# Designing a nanobody against a DUF2239 family protein

The target was a DUF2239 family protein from Rhodanobacteraceae.

Target sequence: MTNPSQKTAVQTTDSLAPARLQQVSRNVTMLPRHWEWLALQSRSASGTLRLLIDDARRDRDGAHRVRESKEKCYQFMRDMAGNRPHFEEAIRALFAANAALFHEKIALWPAAIREEISILSAPVWASVTEAESGS

Starting nanobody, numbered sequentially along the chain: QVQLQESGGGLVQAGGSLRLSCAASAASSSIRIMGWYRQAPGKERAAAAAATRGSSAYAADSVKGRFTISRDNAKNTVYLQMNSLKPEDTAVYYCAAFTFDPHYTRYWGQGTQVTVSS

None of these binders was made or tested, and every structure and outcome below is a computed prediction.

## Y to K at position 58, F to W at 98, D to T at 101

The first mutant ranked lower than the starting design, which remained the incumbent, or best design so far. The mutations lay in the binding loops CDR2 (58) and CDR3 (98 and 101). Neither design could be placed reliably on the target, so contacts offered no explanation.

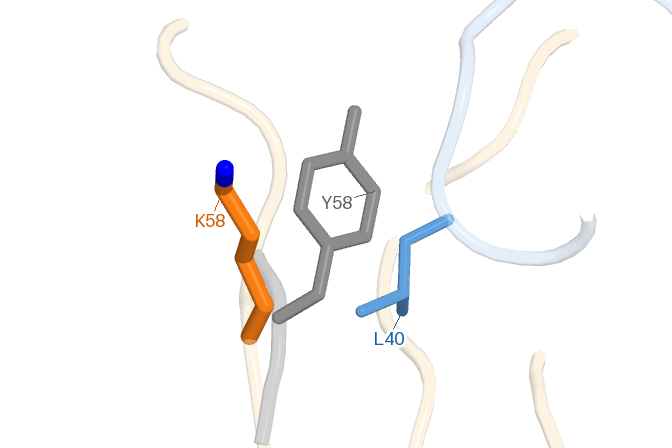
Y to K at position 58 near target L40, with the old binder overlaid on the new pose (old side chain gray, new orange, target residues blue). In every panel, a dashed line is a polar contact in that particular model; the text follows the consensus of the predictions, so the two can differ.

## Y to G at position 58, Y to F at 104

This pair also ranked lower and was dropped. It removed a whole side chain from CDR2 and a hydroxyl from CDR3, but the binding mode remained too uncertain to interpret either change.

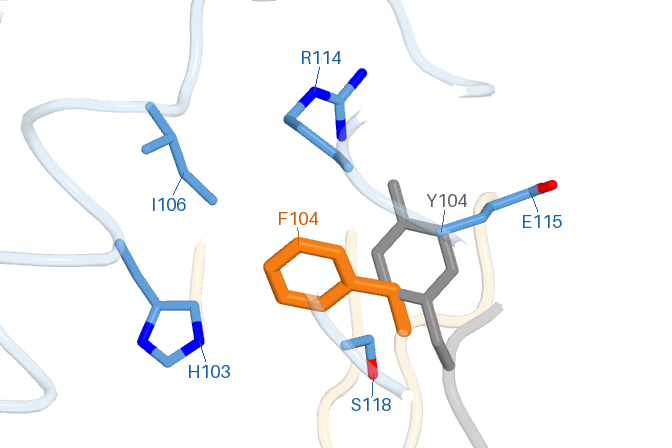
Y to F at position 104 near target H103, I106, R114, E115 and S118, with the old binder overlaid on the new pose.

## I to L at position 33, S to N at 56, H to V at 103

With one mutation in each CDR, this mutant ranked higher and became the incumbent. A defined interface now appeared. In CDR1, L33 rested against target F76, a natural hydrophobic pairing. N56 lay against target A111, A112 and E115 and hydrogen-bonded to E115, as suits an amide beside a carboxylate. V103 only grazed target K72. Because the mutations arrived together, none could be credited alone.

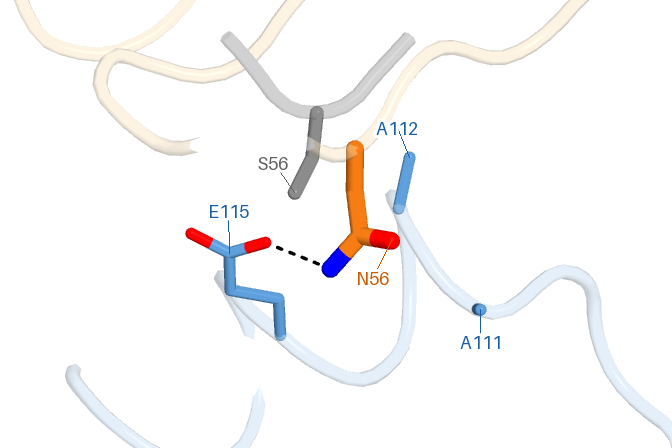
S to N at position 56, with target A111, A112 and E115.

## A to R at position 57, R to D at 106

These mutations ranked far lower and were discarded. In the incumbent, A57 in CDR2 had brushed target A112, while R106 in CDR3 had formed a salt bridge with target D79. The mutant could no longer be placed reliably. Putting a negative charge opposite D79 was a plausible cause, although the bulky R57 may have contributed.

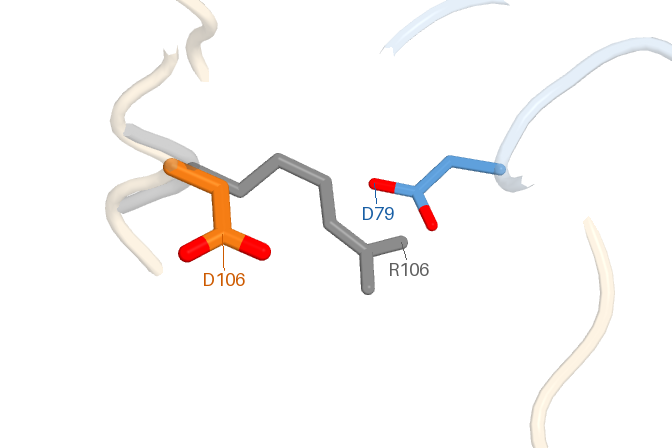
R to D at position 106 beside target D79, with the mutant overlaid on the earlier pose.

## L to F at position 33

On its own, this CDR1 mutation ranked higher, and it was kept. L33 had leaned on target F76, and F33 reached M80 and A112 as well. The larger ring probably covered more of this nonpolar patch.

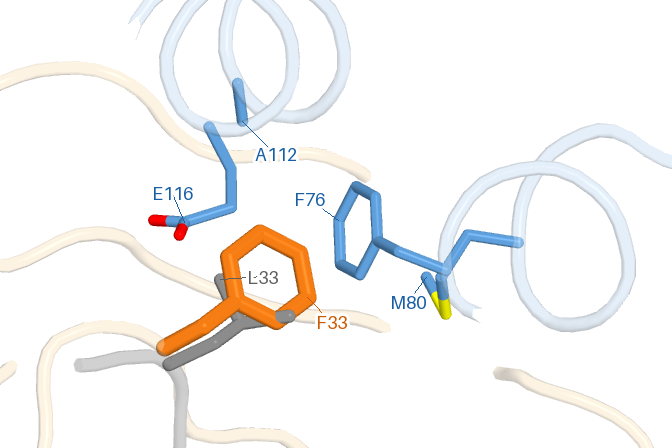
L to F at position 33, with target F76, M80, A112 and E116.

## G to R at position 54, F to W at 98, Y to F at 104

The triple mutant ranked far below the incumbent, which stayed in place. G54 in CDR2 had just reached target E115, and F98 had sat against target F76 and M80. Y104 had lain along target Q75, F76 and D79, hydrogen-bonding to D79. The mutant had no dependable binding mode. Loss of the tyrosine hydroxyl or crowding by the larger R54 and W98 could each have been responsible.

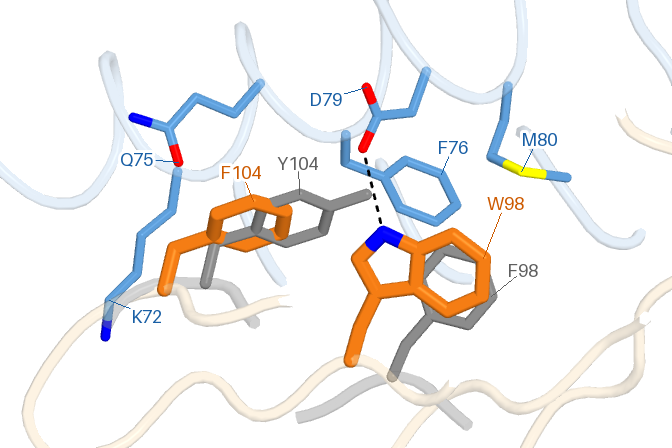
Y to F at position 104 and F to W at 98, with target K72, Q75, F76, D79 and M80.

## F to L at position 33, G to S at 54, A to T at 57

This combination ranked higher and took over as the incumbent. S54 hydrogen-bonded to target E115, which glycine had only skimmed, while T57 stayed as marginal to target A112 as alanine had been. L33 kept target F76 and M80 and exchanged A112 for E116. Elsewhere, binder T52 gained contact with target E116 and Y104 with target K72, while binder R32 left target I119.

The new hydrogen bond may have helped. The result did not show that leucine beat phenylalanine at 33, since the only isolated comparison had favored phenylalanine.

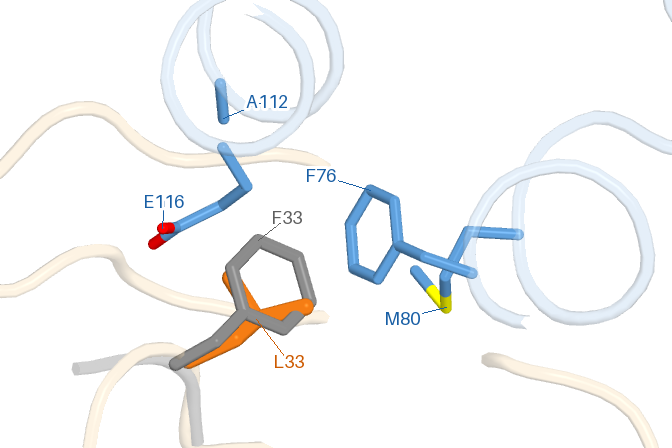
F to L at position 33, with target F76, M80, A112 and E116.

## F to W at position 100

Tryptophan at this CDR3 position ranked lower, so phenylalanine stayed. Like F100, W100 contacted target F76, E116 and L120 and made a backbone hydrogen bond to K72. It added a hydrogen bond to E116, but binder L33 lost contact with that residue. The bulkier ring may have disturbed nearby packing, and an extra hydrogen bond was no guarantee of improvement.

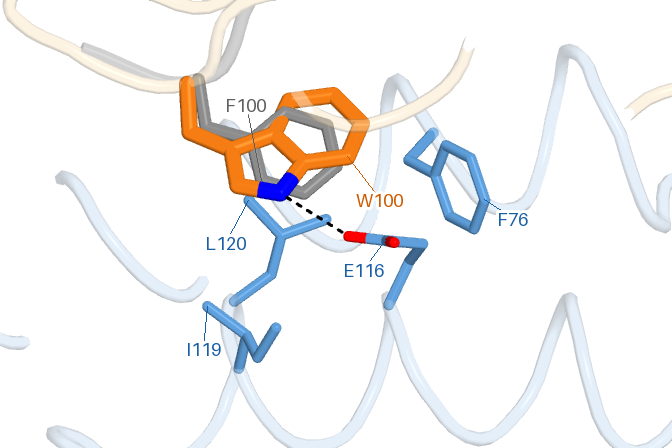
F to W at position 100, with target F76, E116, I119 and L120.

## R to Y at position 32, F to D at 98, Y to F at 104

The ranking fell far lower with these mutations, and none was kept. No reliable complex emerged. Y32 in CDR1 could not reproduce the salt bridge from R32 to target E116, and F104 lacked the hydroxyl to bond with target D79. D98 put a charge where a ring had met target F76 and M80, which would usually be costly. Their separate effects were unknown.

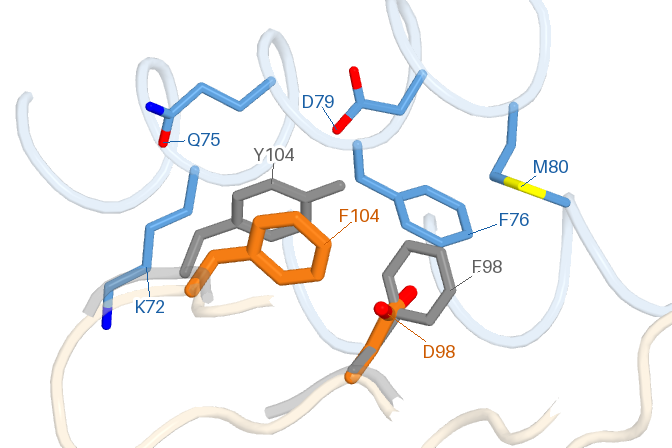
Y to F at position 104 and F to D at 98, overlaid on the earlier pose with target K72, Q75, F76, D79 and M80.

## A to G at position 50, T to S at 57, Y to I at 104

This mutant likewise ranked far lower and was set aside. Its position on the target became uncertain. In CDR2, A50 and T57 had made only glancing contact with target M80 and A112, respectively, whereas Y104 had stretched across target K72, Q75, F76 and D79. Losing its ring and hydroxyl seemed the likeliest cause, though G50 may also have loosened the binder.

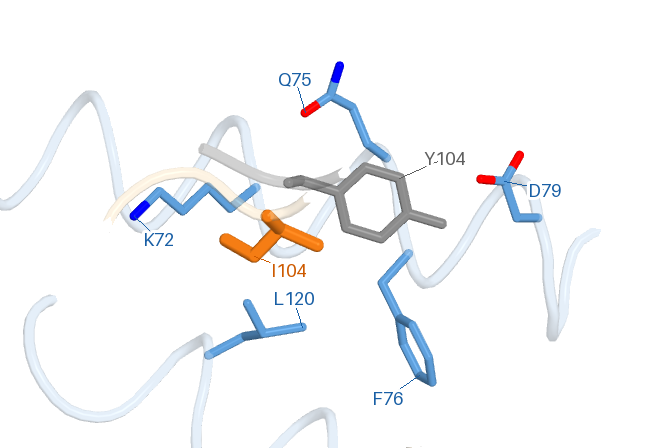
Y to I at position 104, overlaid on the earlier pose with target K72, Q75, F76, D79 and L120.

## F to Y at position 100, D to T at 101

Together these CDR3 mutations ranked higher, giving a new incumbent. Y100 preserved the contacts of F100, reached target I119 and hydrogen-bonded to target E116. T101 only brushed target K72, with which D101 had formed a salt bridge, and the bridge from binder R32 to E116 also disappeared.

Neither salt bridge was therefore essential in this setting. Tyrosine may have offered a hydrogen bond without the bulk of tryptophan, but its effect was not separated from that of T101.

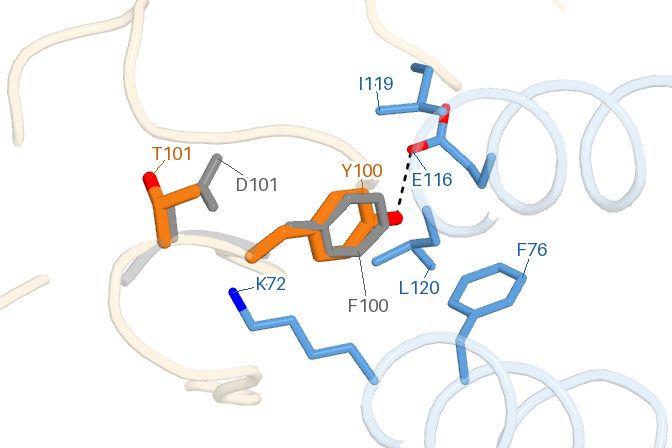
F to Y at position 100 and D to T at 101, with target K72, F76, E116, I119 and L120.

## S to N at position 28, S to R at 30, S to G at 55

The mutant ranked about level with the incumbent and was not adopted. Positions 28 and 30 in CDR1 and 55 in CDR2 had no persistent contact with the target before or after, which probably explained their tolerance.

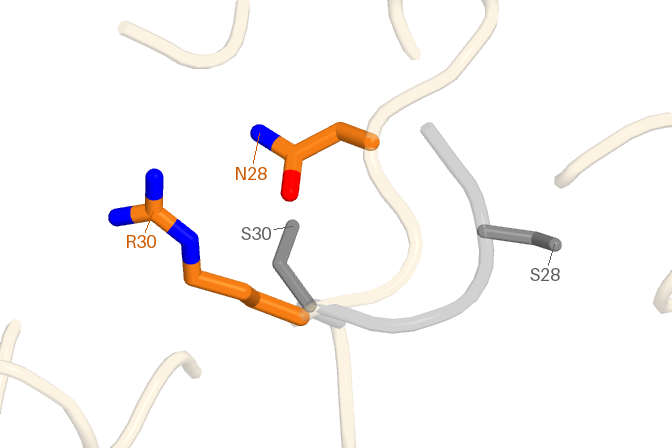
S to N at position 28 and S to R at 30, with the old binder overlaid on the new pose and no target residue close enough to draw.

## V to L at position 103

This small CDR3 change ranked far lower, and valine was retained. Both side chains only grazed target K72, so the contacts did not explain the drop. Valine branches closer to the backbone and may have supported the loop's shape, but that was conjecture.

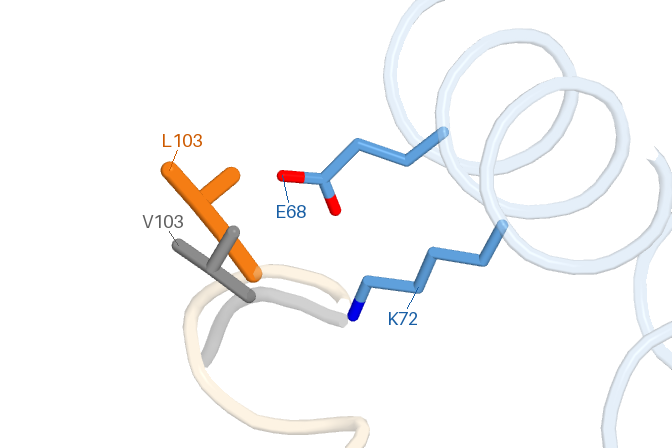
V to L at position 103, with target E68 and K72.

## A to I at position 50, T to K at 101

The double mutant ranked lower and was not carried forward. I50 pressed against target M80, which alanine had scarcely reached, but binder A47 and Y58 both lost M80, and Y58 also lost target I113. A new hydrogen bond from Y58 to target R84 and the restored bridge from R32 to target E116 did not compensate. Isoleucine may have displaced its neighbors. K101 remained in light contact with target K72, where like charges could also have hurt.

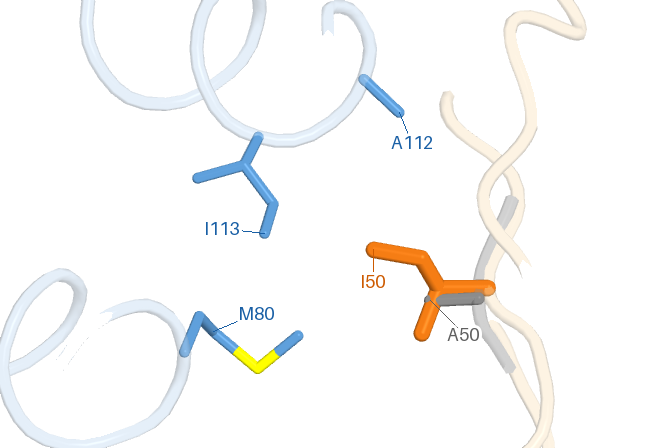
A to I at position 50, with target M80, A112 and I113.

## S to L at position 29

The ranking was essentially unchanged, and serine stayed. Neither residue at this CDR1 position engaged the target consistently, so the added hydrophobic surface apparently had no partner.

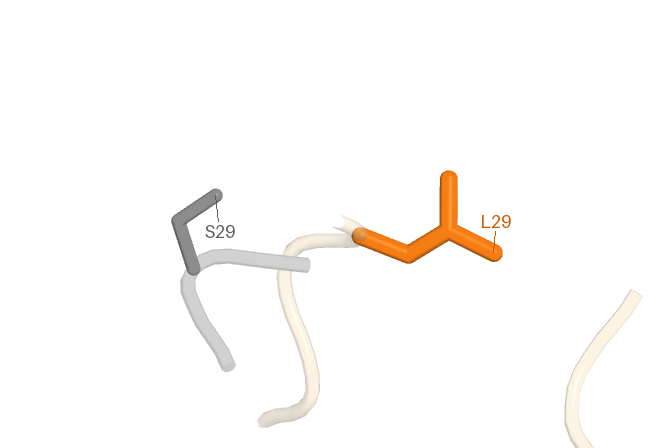
S to L at position 29, with the old binder overlaid on the new pose and no target residue close enough to draw.

## P to N at position 102, Y to D at 104, R to K at 106

This CDR3 mutant ranked far lower, leaving the incumbent as it was. P102 had made a backbone hydrogen bond to target K72, while Y104 and R106 had both held target D79. The mutant lacked a trustworthy placement. D104 may have repelled D79, and losing proline may have relaxed the loop. K106 kept the positive charge but could not be judged separately.

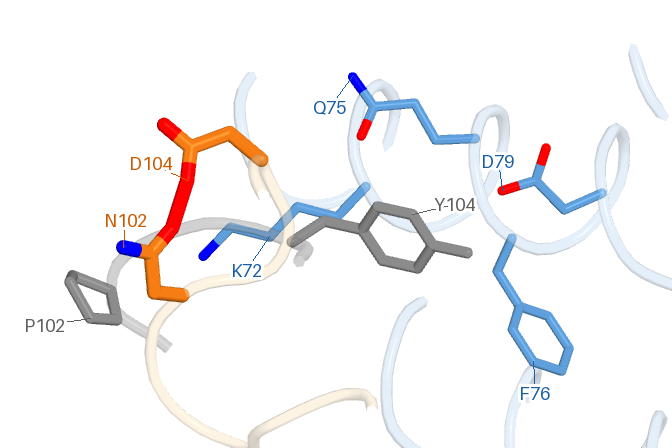
Y to D at position 104 and P to N at 102, with target K72, Q75, F76 and D79.

## S to L at position 29, Y to V at 58

These mutations ranked about the same as the incumbent, which was retained. L29 again stayed clear of the target. V58 kept the tyrosine's contacts with target P110 and I113 and traded M80 for A112, suggesting that a smaller hydrophobic side chain could serve here.

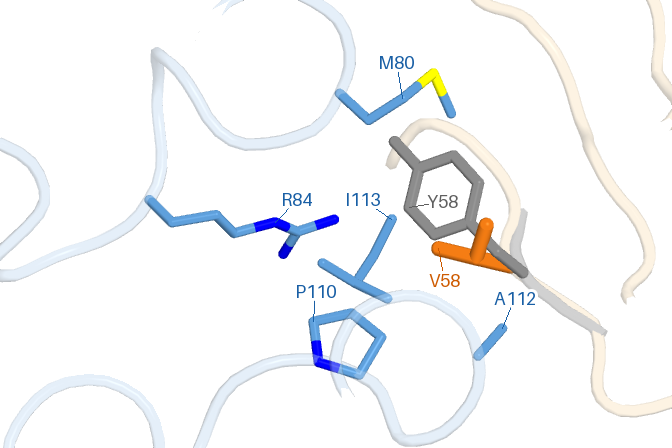
Y to V at position 58, with target M80, R84, P110, A112 and I113.

## What the predictions favored

The best design was the mutant that introduced Y100 and T101, and it also carried L33, S54, N56, T57 and V103. It ranked far higher than the start and had a confidently predicted interface.

Final sequence: QVQLQESGGGLVQAGGSLRLSCAASAASSSIRLMGWYRQAPGKERAAAAAATRSSNTYAADSVKGRFTISRDNAKNTVYLQMNSLKPEDTAVYYCAAFTYTPVYTRYWGQGTQVTVSS

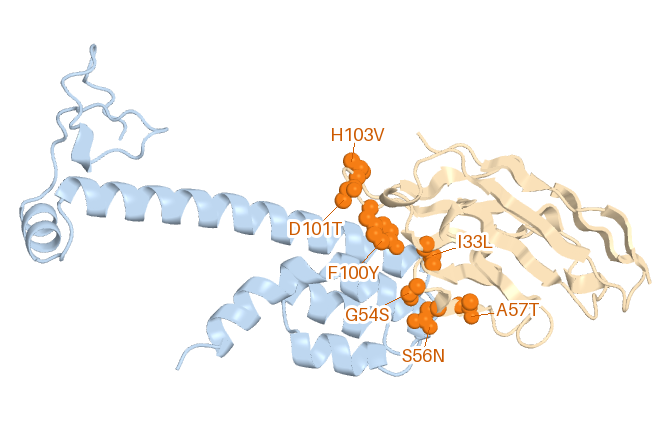
The final complex, with the target pale blue, the binder pale orange and side chains that differ from the start as orange spheres.

The predictions favored hydrophobic cover for the target's helical patch around F76 and M80. Binder F98 and leucine or phenylalanine at 33 supplied it, helped by framework A47. Tyrosine or valine at 58 covered target P110 and I113.

The acidic residues around that patch were best matched by hydrogen-bond donors or positive charge. Binder T52, S54 and N56 bonded to target E115, and Y100 bonded to E116 while covering F76, I119 and L120. Y104 and R106 held target D79, and the backbone at 100 and 102 engaged target K72. Binder positions 28 to 30 and 55 mattered little in the mutants tried.

The clearest changes to avoid were leucine at 103 and tryptophan at 100, each unfavorable alone. With less certainty, because they came in combinations, the predictions also disfavored replacing F98 or Y104, enlarging A50, and placing negative charge opposite target D79.